The target is an HNH domain-containing protein from Clostridium.

Target sequence: MDEIKLCEICGSNHLIETHHVIKRKQAKYLENCKLNLINLCWDHHKGTYGVHGKYGHALDQKLKADLQRNFETIFGYKEEFTREDIRKHLGISQGDVNKLCRTLKSQGGIFYQEDIIRACMGGKLVIEEGVNNEGYKNQILGC

Starting nanobody, numbered sequentially along the chain: EVQLVESGGGVVQPGGSLRLSCVASRITFRINVMAWYRQTPGNQRDWLATIIFNGNAFYADSVKGRFTVSRDNAKNTVYLQMNSLRPEDTALYYCRDATGKYWGQGTLVTVSS

In silico complex, binder last:
């Protein structure tokens, strides 16, 4: 409740703004997902090396990679989830989870782990250089 | 090199309680998502609980109502409070962040009469 807004990269309190890691137009259902929101100072938001700056690609990719690892932790413990599981785990509204789930195929009200993680990343996974989809699947599923 | 270190394991009688700690080192900003697992000999690791940086938590059915996960962001520490312990809770307990690729030594909990 008494949380002070600081830059989550450097701890500065200078011109803090909330940044959507996955843009709203890529995944509207994440617009209010707190995991997708990060507070950034001017330097890390709009400065030269900030996410919107001239040389911001590296920071942007790091934020996306970190976000994906959080979703992998949240959904990595089993392969199948219900809509209610997804809603509770993401802490999003019923309307938002309905929008998310409309992007997914289901069988009997069951949604699949990799599909959920991909949707949480706006449809595009961050994959390490040199790792194909088979390598990624082995990393997440452990096989 | 980020490292998570588990502690607080021990020997306890059935019905007893233990509190495990998971201390994160080398974190430059907030802790994001952390999870507890356990493993018995000859079995896969079982997920127990996950806690998100805002304090929201969710649990496996096998431990719901008996185990509580909490966090102290100022200390970069996550706790697992285990109550009403049973012999089948005997296991190595691990905490993890998203990297999950390498497991540490864990902390041993033994529940026996």
């Amino acid at each position: 409740m008494d949380e002070i807004k600081l830059c989550e990269i450097c701890g500065s309190n200078h011109l803090i703004e909330t940044h959507h890691v996955i843009k709203r137009k890529q995944a509207k259902y994440l617009e209010n997902c707190k995991l997708n929101l990060i507070n950034l100072c001017w330097d890390h938001h709009k400065g030269t090396y900030g996410v919107h700056g001239k040389y911001g690609h590296a920071l942007d990719q790091k934020l996306k990679a970190d976000l994906q690892r959080n979703f992998e932790t949240i959904f990595g413990y089993k392969e199948e989830f219900t809509r209610e599981d997804i809603r509770k785990h993401l802490g999003i509204s019923q309307g938002d989870v309905n929008k998310l789930c409309r992007t997914l195929k289901s069988q009997g009200g069951i949604f699949y782990q990799e599909d959920i993680i991909r949707a949480c990343m706006g449809g595009k996974l961050v994959i390490e250089e040199g790792v194909n989809n088979e390598g990624y699947k082995n990393q997440i599923l452990g096989c | 090199e980020v490292q998570l270190v588990e502690s607080g394991g021990g020997v306890v009688q059935p019905g007893g309680s233990l509190r495990l700690s998971c201390v994160a080192s080398r974190i430059t900003f907030r802790i994001n998502v952390m999870a507890w697992y356990r493993q018995t000999p000859g079995n896969q690791r079982d997920w127990l609980a996950t806690i998100i940086f805002n304090g929201n938590a969710f649990y496996a059915d096998s431990v719901k109502g008996r185990f509580t996960v909490s966090r102290d962001n100022a200390k970069n520490t996550v706790y697992l409070q285990m109550n009403s312990l049973r012999p089948e809770d005997t296991a190595l307990y691990y905490c993890r962040d998203a990297t999950g690729k390498y497991w540490g030594q864990g902390t041993l909990v033994t529940v026996s009469s």

All structures and binding outcomes here are computed predictions, and none has been tested by experiment.

## Variant 1: positions 33 and 98

The binder's valine 33 to leucine (CDR1) and alanine 98 to tyrosine (CDR3) greatly reduce predicted binding. In the starting design, Val33 rests against target Asn70, Thr73 and Ile74, and Ala98 against Arg69 on the same helix. The variant has no reliable pose, and either larger side chain could be crowding this surface.

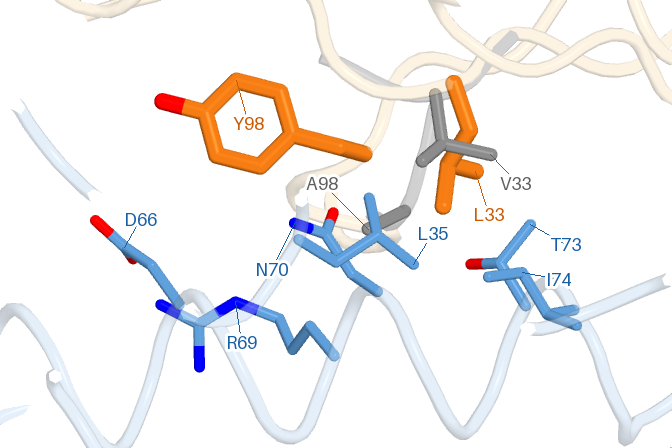
Leu33 and Tyr98 (orange) replace the old side chains (gray) near target Arg69, Asn70, Thr73 and Ile74 (blue). Here and below, any dashes link polar atoms that lie close in one sampled model; some don't hold up in repeat predictions, and the text doesn't count them.

## Variant 2: positions 58 and 98

With phenylalanine 58 to isoleucine (CDR2) and alanine 98 to tryptophan, the binder is predicted to bind far worse. Phe58 normally leans on target His89, while Ala98 lies close enough for a backbone hydrogen bond with target Thr73. No convincing complex emerges. Tryptophan may be too bulky, though it is not tested alone.

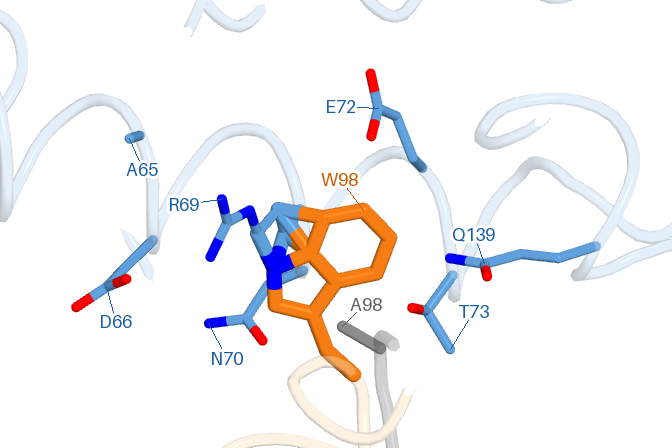
Alanine 98 to tryptophan, near target Arg69, Asn70 and Thr73.

## Variant 3: position 33

Valine 33 to leucine alone is predicted to impair binding severely. The fit against target Asn70, Thr73 and Ile74 gives way to an uncertain pose. Leucine is also hydrophobic but reaches farther, so shape probably matters here. This substitution would suffice to explain variant 1.

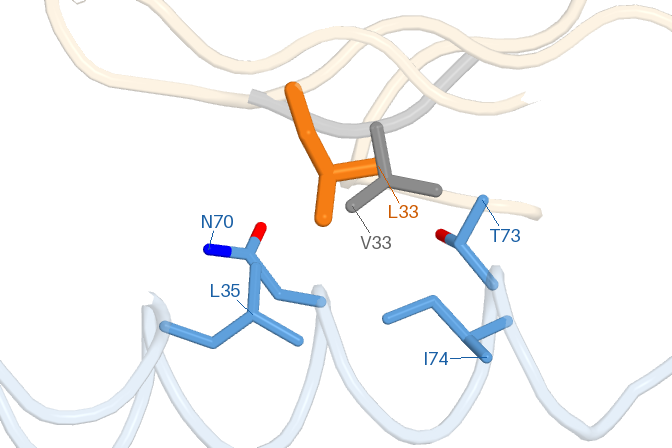
Valine 33 to leucine, beside target Asn70, Thr73 and Ile74.

## Variant 4: positions 29 and 33

Predicted binding falls sharply with phenylalanine 29 to lysine and valine 33 to tryptophan, both in CDR1. Phe29 lies against target Glu8, which lysine could in principle pair with, but no dependable pose forms. If leucine is too large at position 33, tryptophan probably is too.

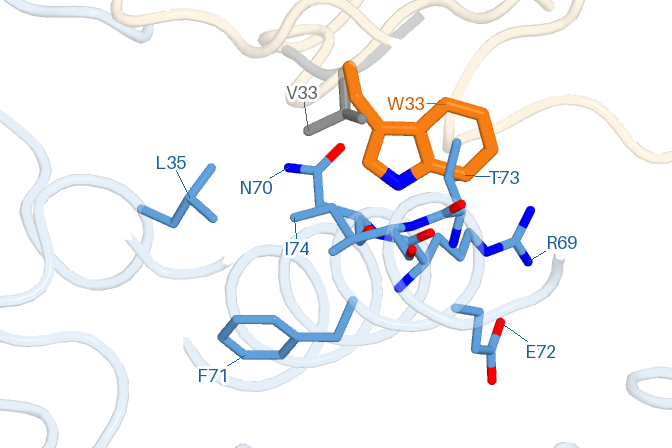
Valine 33 to tryptophan, overlaid on the earlier pose near target Asn70, Thr73 and Ile74.

## Variant 5: positions 32 and 33

Asparagine 32 to glutamine (CDR1), paired with valine 33 to leucine, leaves predicted binding much reduced. The binder's Asn32 only grazes target Asn70, and lengthening it does not restore a credible pose. Since Leu33 is damaging alone, we learn little about glutamine.

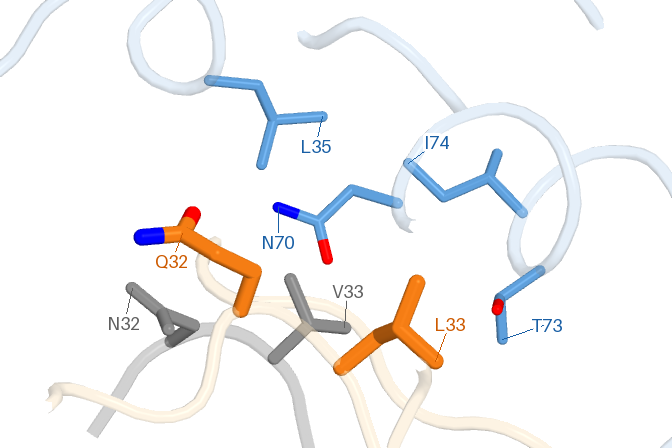
Gln32 and Leu33 in the binder, near target Leu35, Asn70 and Thr73.

## Variant 6: positions 32 and 98

The variant carrying asparagine 32 to histidine and alanine 98 to glutamate is predicted to bind much worse. Its placement is unresolved, despite the chance for Glu98 to pair with target Arg69. A charged group may fit poorly where alanine's methyl sits, but histidine could also contribute.

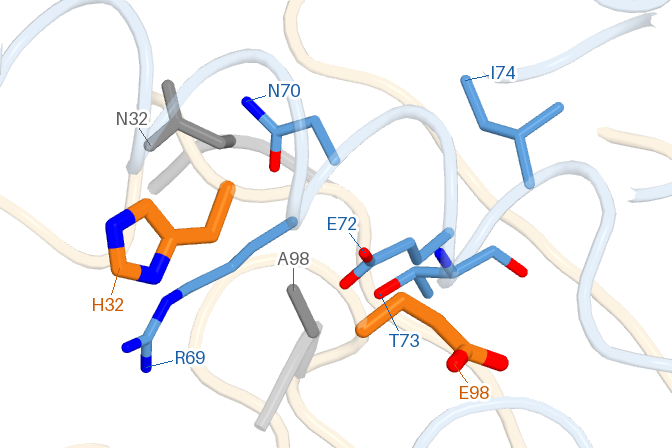
His32 and Glu98, overlaid on the earlier pose near target Arg69, Asn70 and Thr73.

## Variant 7: position 58

Phenylalanine 58 to asparagine is predicted to impair binding. Packing against target His89 becomes a hydrogen bond to its backbone, and the binder shifts. Its framework Tyr37 and Trp47 gain contacts, but Phe29 leaves target Glu8, and Phe53 leaves target Lys34 and Leu35. The new interactions apparently do not repay the lost packing.

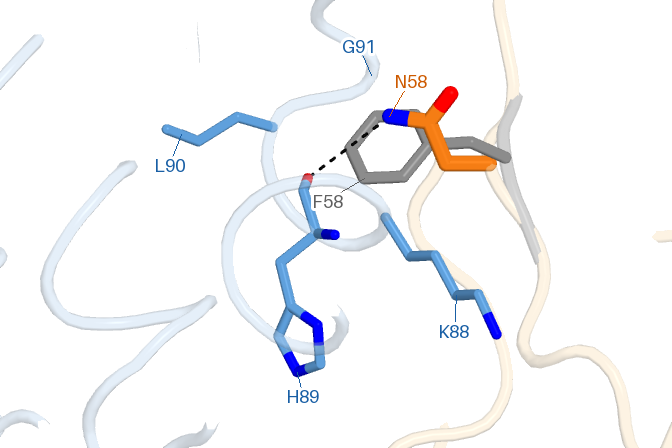
Phenylalanine 58 to asparagine near target His89, with the old binder overlaid on the new pose.

## Variant 8: positions 52 and 53

Isoleucine 52 to phenylalanine and phenylalanine 53 to tyrosine, both in CDR2, reduce predicted binding greatly. Originally, Ile52 brushes target Leu35, Ile74 and His89, while Phe53 covers target Lys34 and Leu35. The variant cannot be placed with confidence. The added ring or hydroxyl may not fit, but their effects are inseparable.

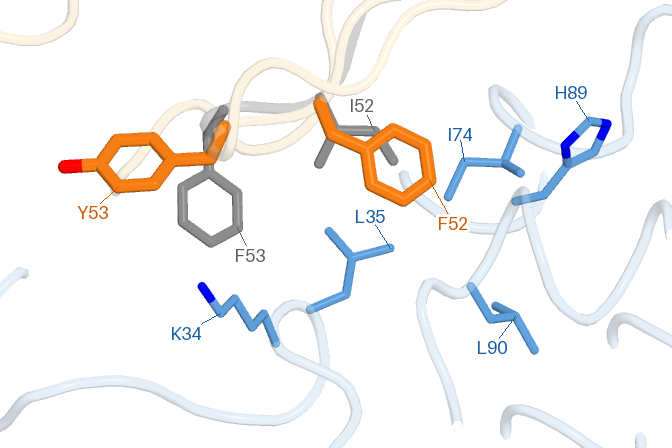
Phe52 and Tyr53 in the binder, near target Lys34, Leu35, Ile74 and His89.

## Variant 9: position 33

For valine 33 to asparagine, predicted binding is again far weaker. No trustworthy pose replaces valine's fit against target Asn70, Thr73 and Ile74. Asparagine is fairly small but polar, so, taken with leucine, it suggests that this site needs both compactness and hydrophobicity.

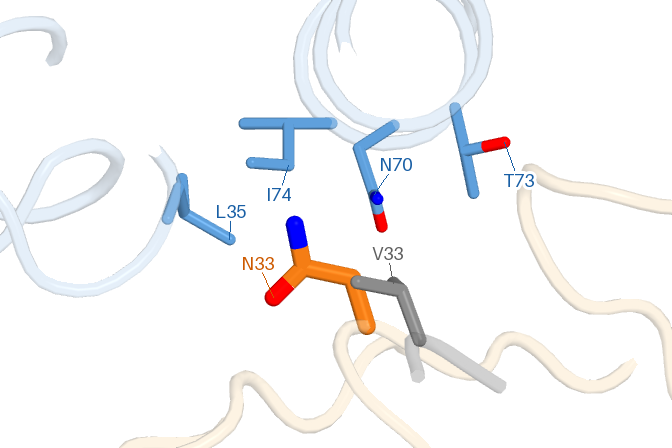
Valine 33 to asparagine, beside target Asn70, Thr73 and Ile74.

## Variant 10: position 29

Phenylalanine 29 to proline is predicted to improve binding, and this variant becomes the current lead. Proline touches target Glu8 only lightly, but the pose moves. The binder's Phe58 gains packing on target Ile74, Thr99 gains it on Asp66, and Ala98 trades Arg69 for Thr73. Proline restricts the backbone, so the benefit may come from reshaping CDR1.

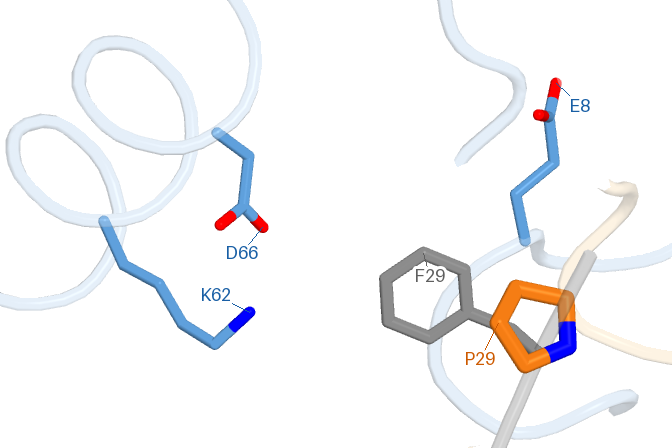
Phenylalanine 29 to proline, with target Glu8, Lys62 and Asp66.

## Variant 11: position 50

Threonine 50 to serine (CDR2) is predicted to bind far worse than the current lead. Both residues make only marginal contact with target Thr73, so the contacts do not explain the loss. Threonine's extra methyl might support the binder's own structure.

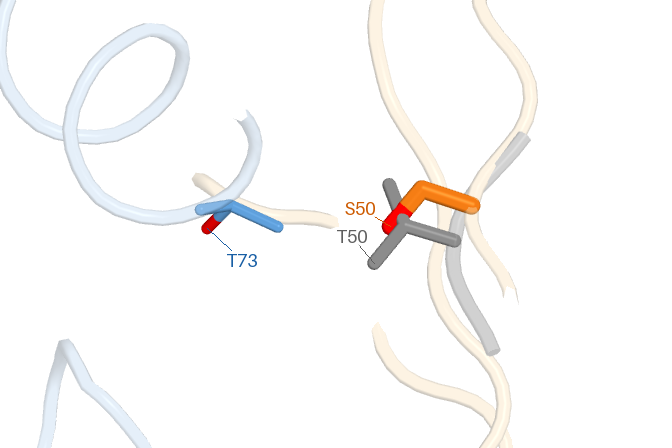
Threonine 50 to serine, opposite target Thr73.

## Variant 12: positions 30 and 58

Predicted binding is improved by arginine 30 to asparagine (CDR1) with phenylalanine 58 to isoleucine, and both are carried forward. Arg30's initial salt bridge with target Glu8 has already faded to a glancing contact, which asparagine matches. Ile58 keeps phenylalanine's packing on target Tyr77 and His89 but not Ile74. These contacts do not account for the gain, though tolerance of Ile58 here points toward Trp98 as the problem in variant 2.

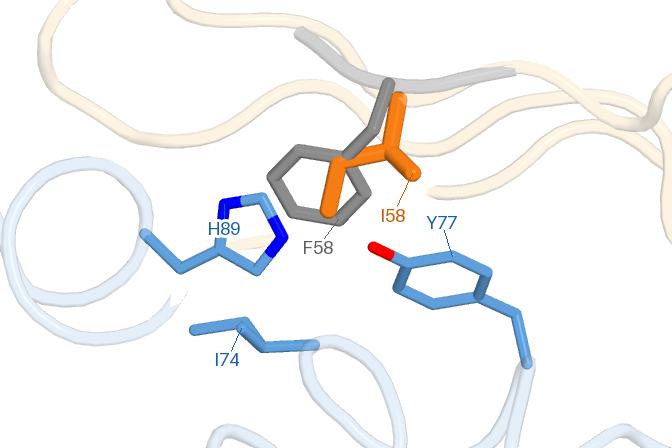
Phenylalanine 58 to isoleucine, near target Ile74, Tyr77 and His89.

## Variant 13: positions 32 and 53

Asparagine 32 to leucine with phenylalanine 53 to isoleucine is predicted to bind better, giving a new current lead. Like asparagine in the previous lead, Leu32 meets target Leu35, but offers it a nonpolar partner. Ile53 largely withdraws from target Lys34 and Leu35, while a shift in pose brings the binder's Ile52 onto Leu35. Better hydrophobic packing is plausible, although neither substitution can be credited alone.

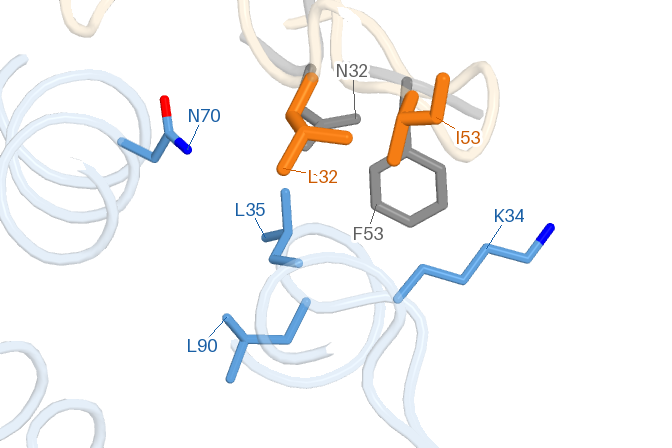
Leu32 and Ile53 in the binder, near target Lys34 and Leu35.

## Variant 14: positions 32 and 58

Leucine 32 to proline and isoleucine 58 to phenylalanine leave predicted binding essentially unchanged, so the current lead stays. Pro32 loosens the contact with target Leu35, while Phe58 covers target Ile74, Tyr77 and His89, as Ile58 now does. The binder's Ile53 gains packing on target Lys34, but Ile52 loses some, and Asn30 loses a hydrogen bond to target Glu8. Either hydrophobic residue seems workable at position 58.

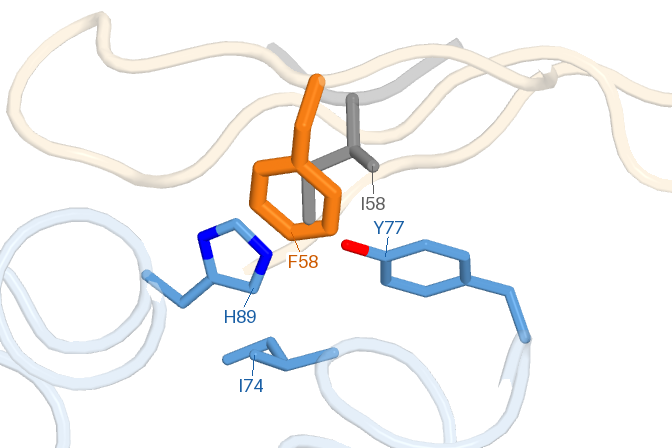
Isoleucine 58 to phenylalanine, against target Ile74, Tyr77 and His89.

## Variant 15: positions 96 and 99

In CDR3, arginine 96 to tyrosine and threonine 99 to asparagine are predicted to impair binding greatly. Arg96 has no persistent target contact, and tyrosine adds only faint ones. Asn99 gains hydrogen bonding to target Asn70, and the binder's Lys101 forms a salt bridge with target Glu128. However, position 99 stops packing on target Asp66, and Leu32 leaves target Leu35. Lost packing may outweigh the polar gains.

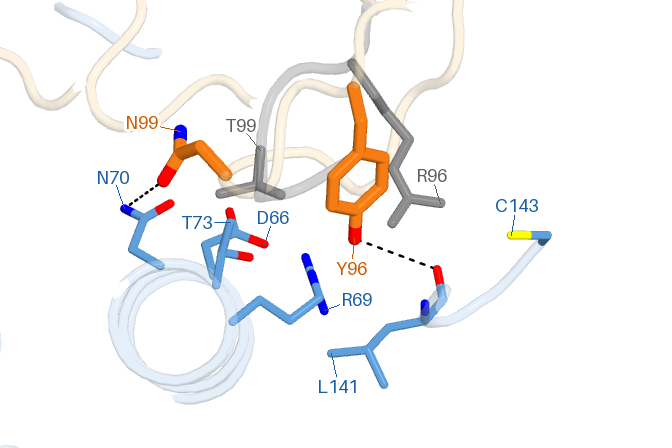
Tyr96 and Asn99 in the binder, near target Asp66, Arg69, Asn70 and Thr73.

## Variant 16: positions 35 and 100

Alanine 35 to glutamine (CDR1) with glycine 100 to glutamate (CDR3) sharply lowers predicted binding, leaving no clear pose. Ala35 merely skims target Thr73, and Gly100 makes no lasting contact. Glutamine may crowd the interface, or the loop may need glycine's flexibility.

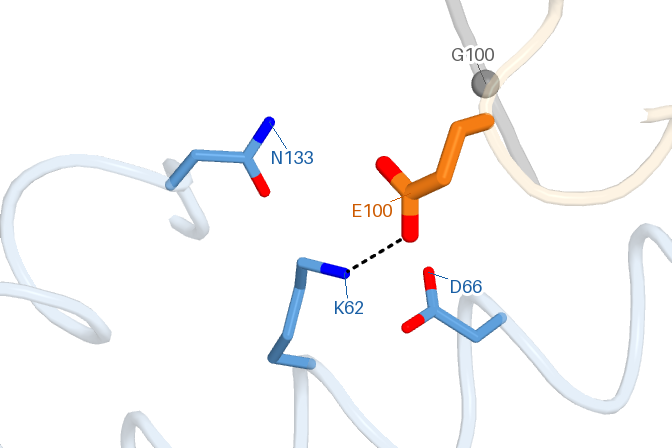
Glycine 100 to glutamate, with target Lys62, Asp66 and Asn133.

## Variant 17: positions 30 and 58

The binder is predicted to bind much worse with asparagine 30 to methionine and isoleucine 58 to tyrosine. No well-defined complex forms. Methionine cannot reproduce asparagine's side-chain hydrogen bonding near target Glu8, and tyrosine brings a hydroxyl toward target Ile74, Tyr77 and His89. Since phenylalanine fits there, the ring itself is an unlikely cause.

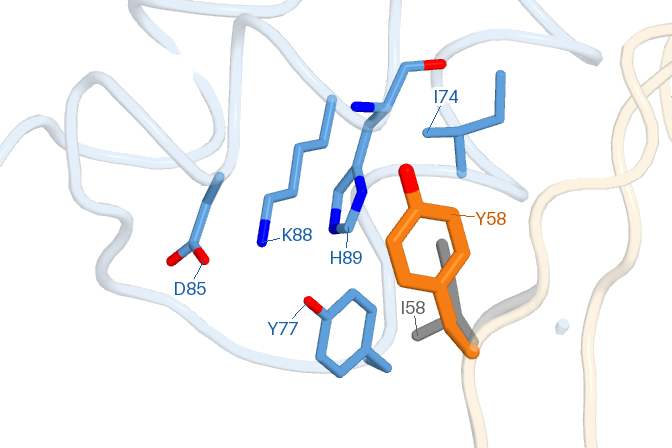
Isoleucine 58 to tyrosine, overlaid on the earlier pose near target Ile74, Tyr77 and His89.

## Variant 18: positions 30 and 52

Asparagine 30 to arginine and isoleucine 52 to threonine improve predicted binding, and both are kept. Arg30 forms a salt bridge and a backbone hydrogen bond with target Glu8, matching its negative charge. The smaller Thr52 retains packing on target Ile74 but gives up Leu35 and His89, and the binder's Thr28 gains packing on target Leu6. The restored charge pair may help, although its effect is not isolated.

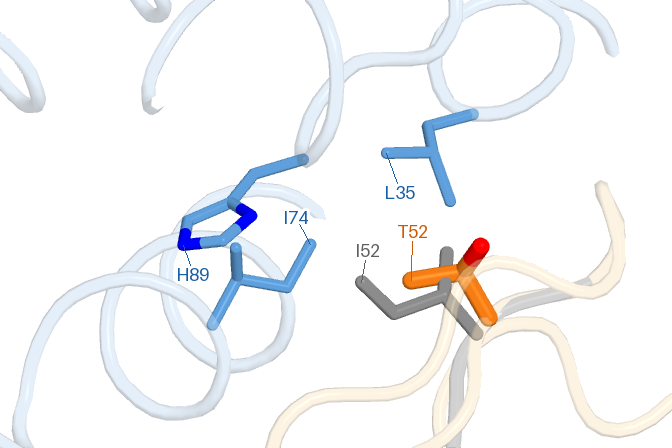
Isoleucine 52 to threonine, near target Leu35, Ile74 and His89.

## What the predictions favor

Variant 18 is the best design overall, with a confidently modelled interface and far better predicted binding than the start. It carries Pro29, Leu32, Thr52, Ile53 and Ile58, with Arg30 restored.

Final sequence: EVQLVESGGGVVQPGGSLRLSCVASRITPRILVMAWYRQTPGNQRDWLATITINGNAIYADSVKGRFTVSRDNAKNTVYLQMNSLRPEDTALYYCRDATGKYWGQGTLVTVSS

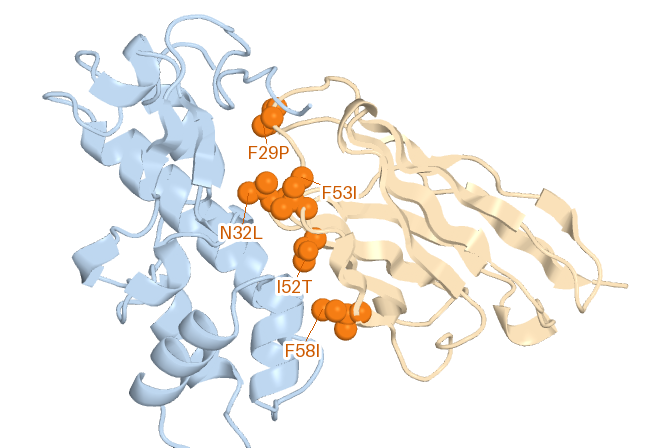
The final complex, with the target pale blue, the binder pale orange and side chains that differ from the start as orange spheres.

The predictions favor compact side chains against the target helix bearing Asn70, Thr73 and Ile74. The binder's Val33 is the clearest requirement, and Ala98 and Thr52 sit alongside it. Thr99 extends this surface, packing on target Asp66 and making a backbone hydrogen bond with target Arg69.

Around that center, nonpolar packing is favored: binder Leu32 on target Leu35, framework Trp47 on target Tyr77, and isoleucine or phenylalanine at position 58 on target Ile74, Tyr77 and His89. At one edge, binder Ile27 and Thr28 meet target Leu6, while Pro29 and a positively charged Arg30 engage target Glu8. At the other, binder Asn54 hydrogen-bonds to the backbone of target Leu90, and Asn56 to target His89 and the Lys88 backbone.

The predictions argue against larger or polar residues at binder position 33, asparagine at 58 and serine at 50. Bulky or charged residues at 98 also look unfavorable, although they appear only in paired substitutions. Against this target, extra hydrogen bonds seem a poor exchange for close packing.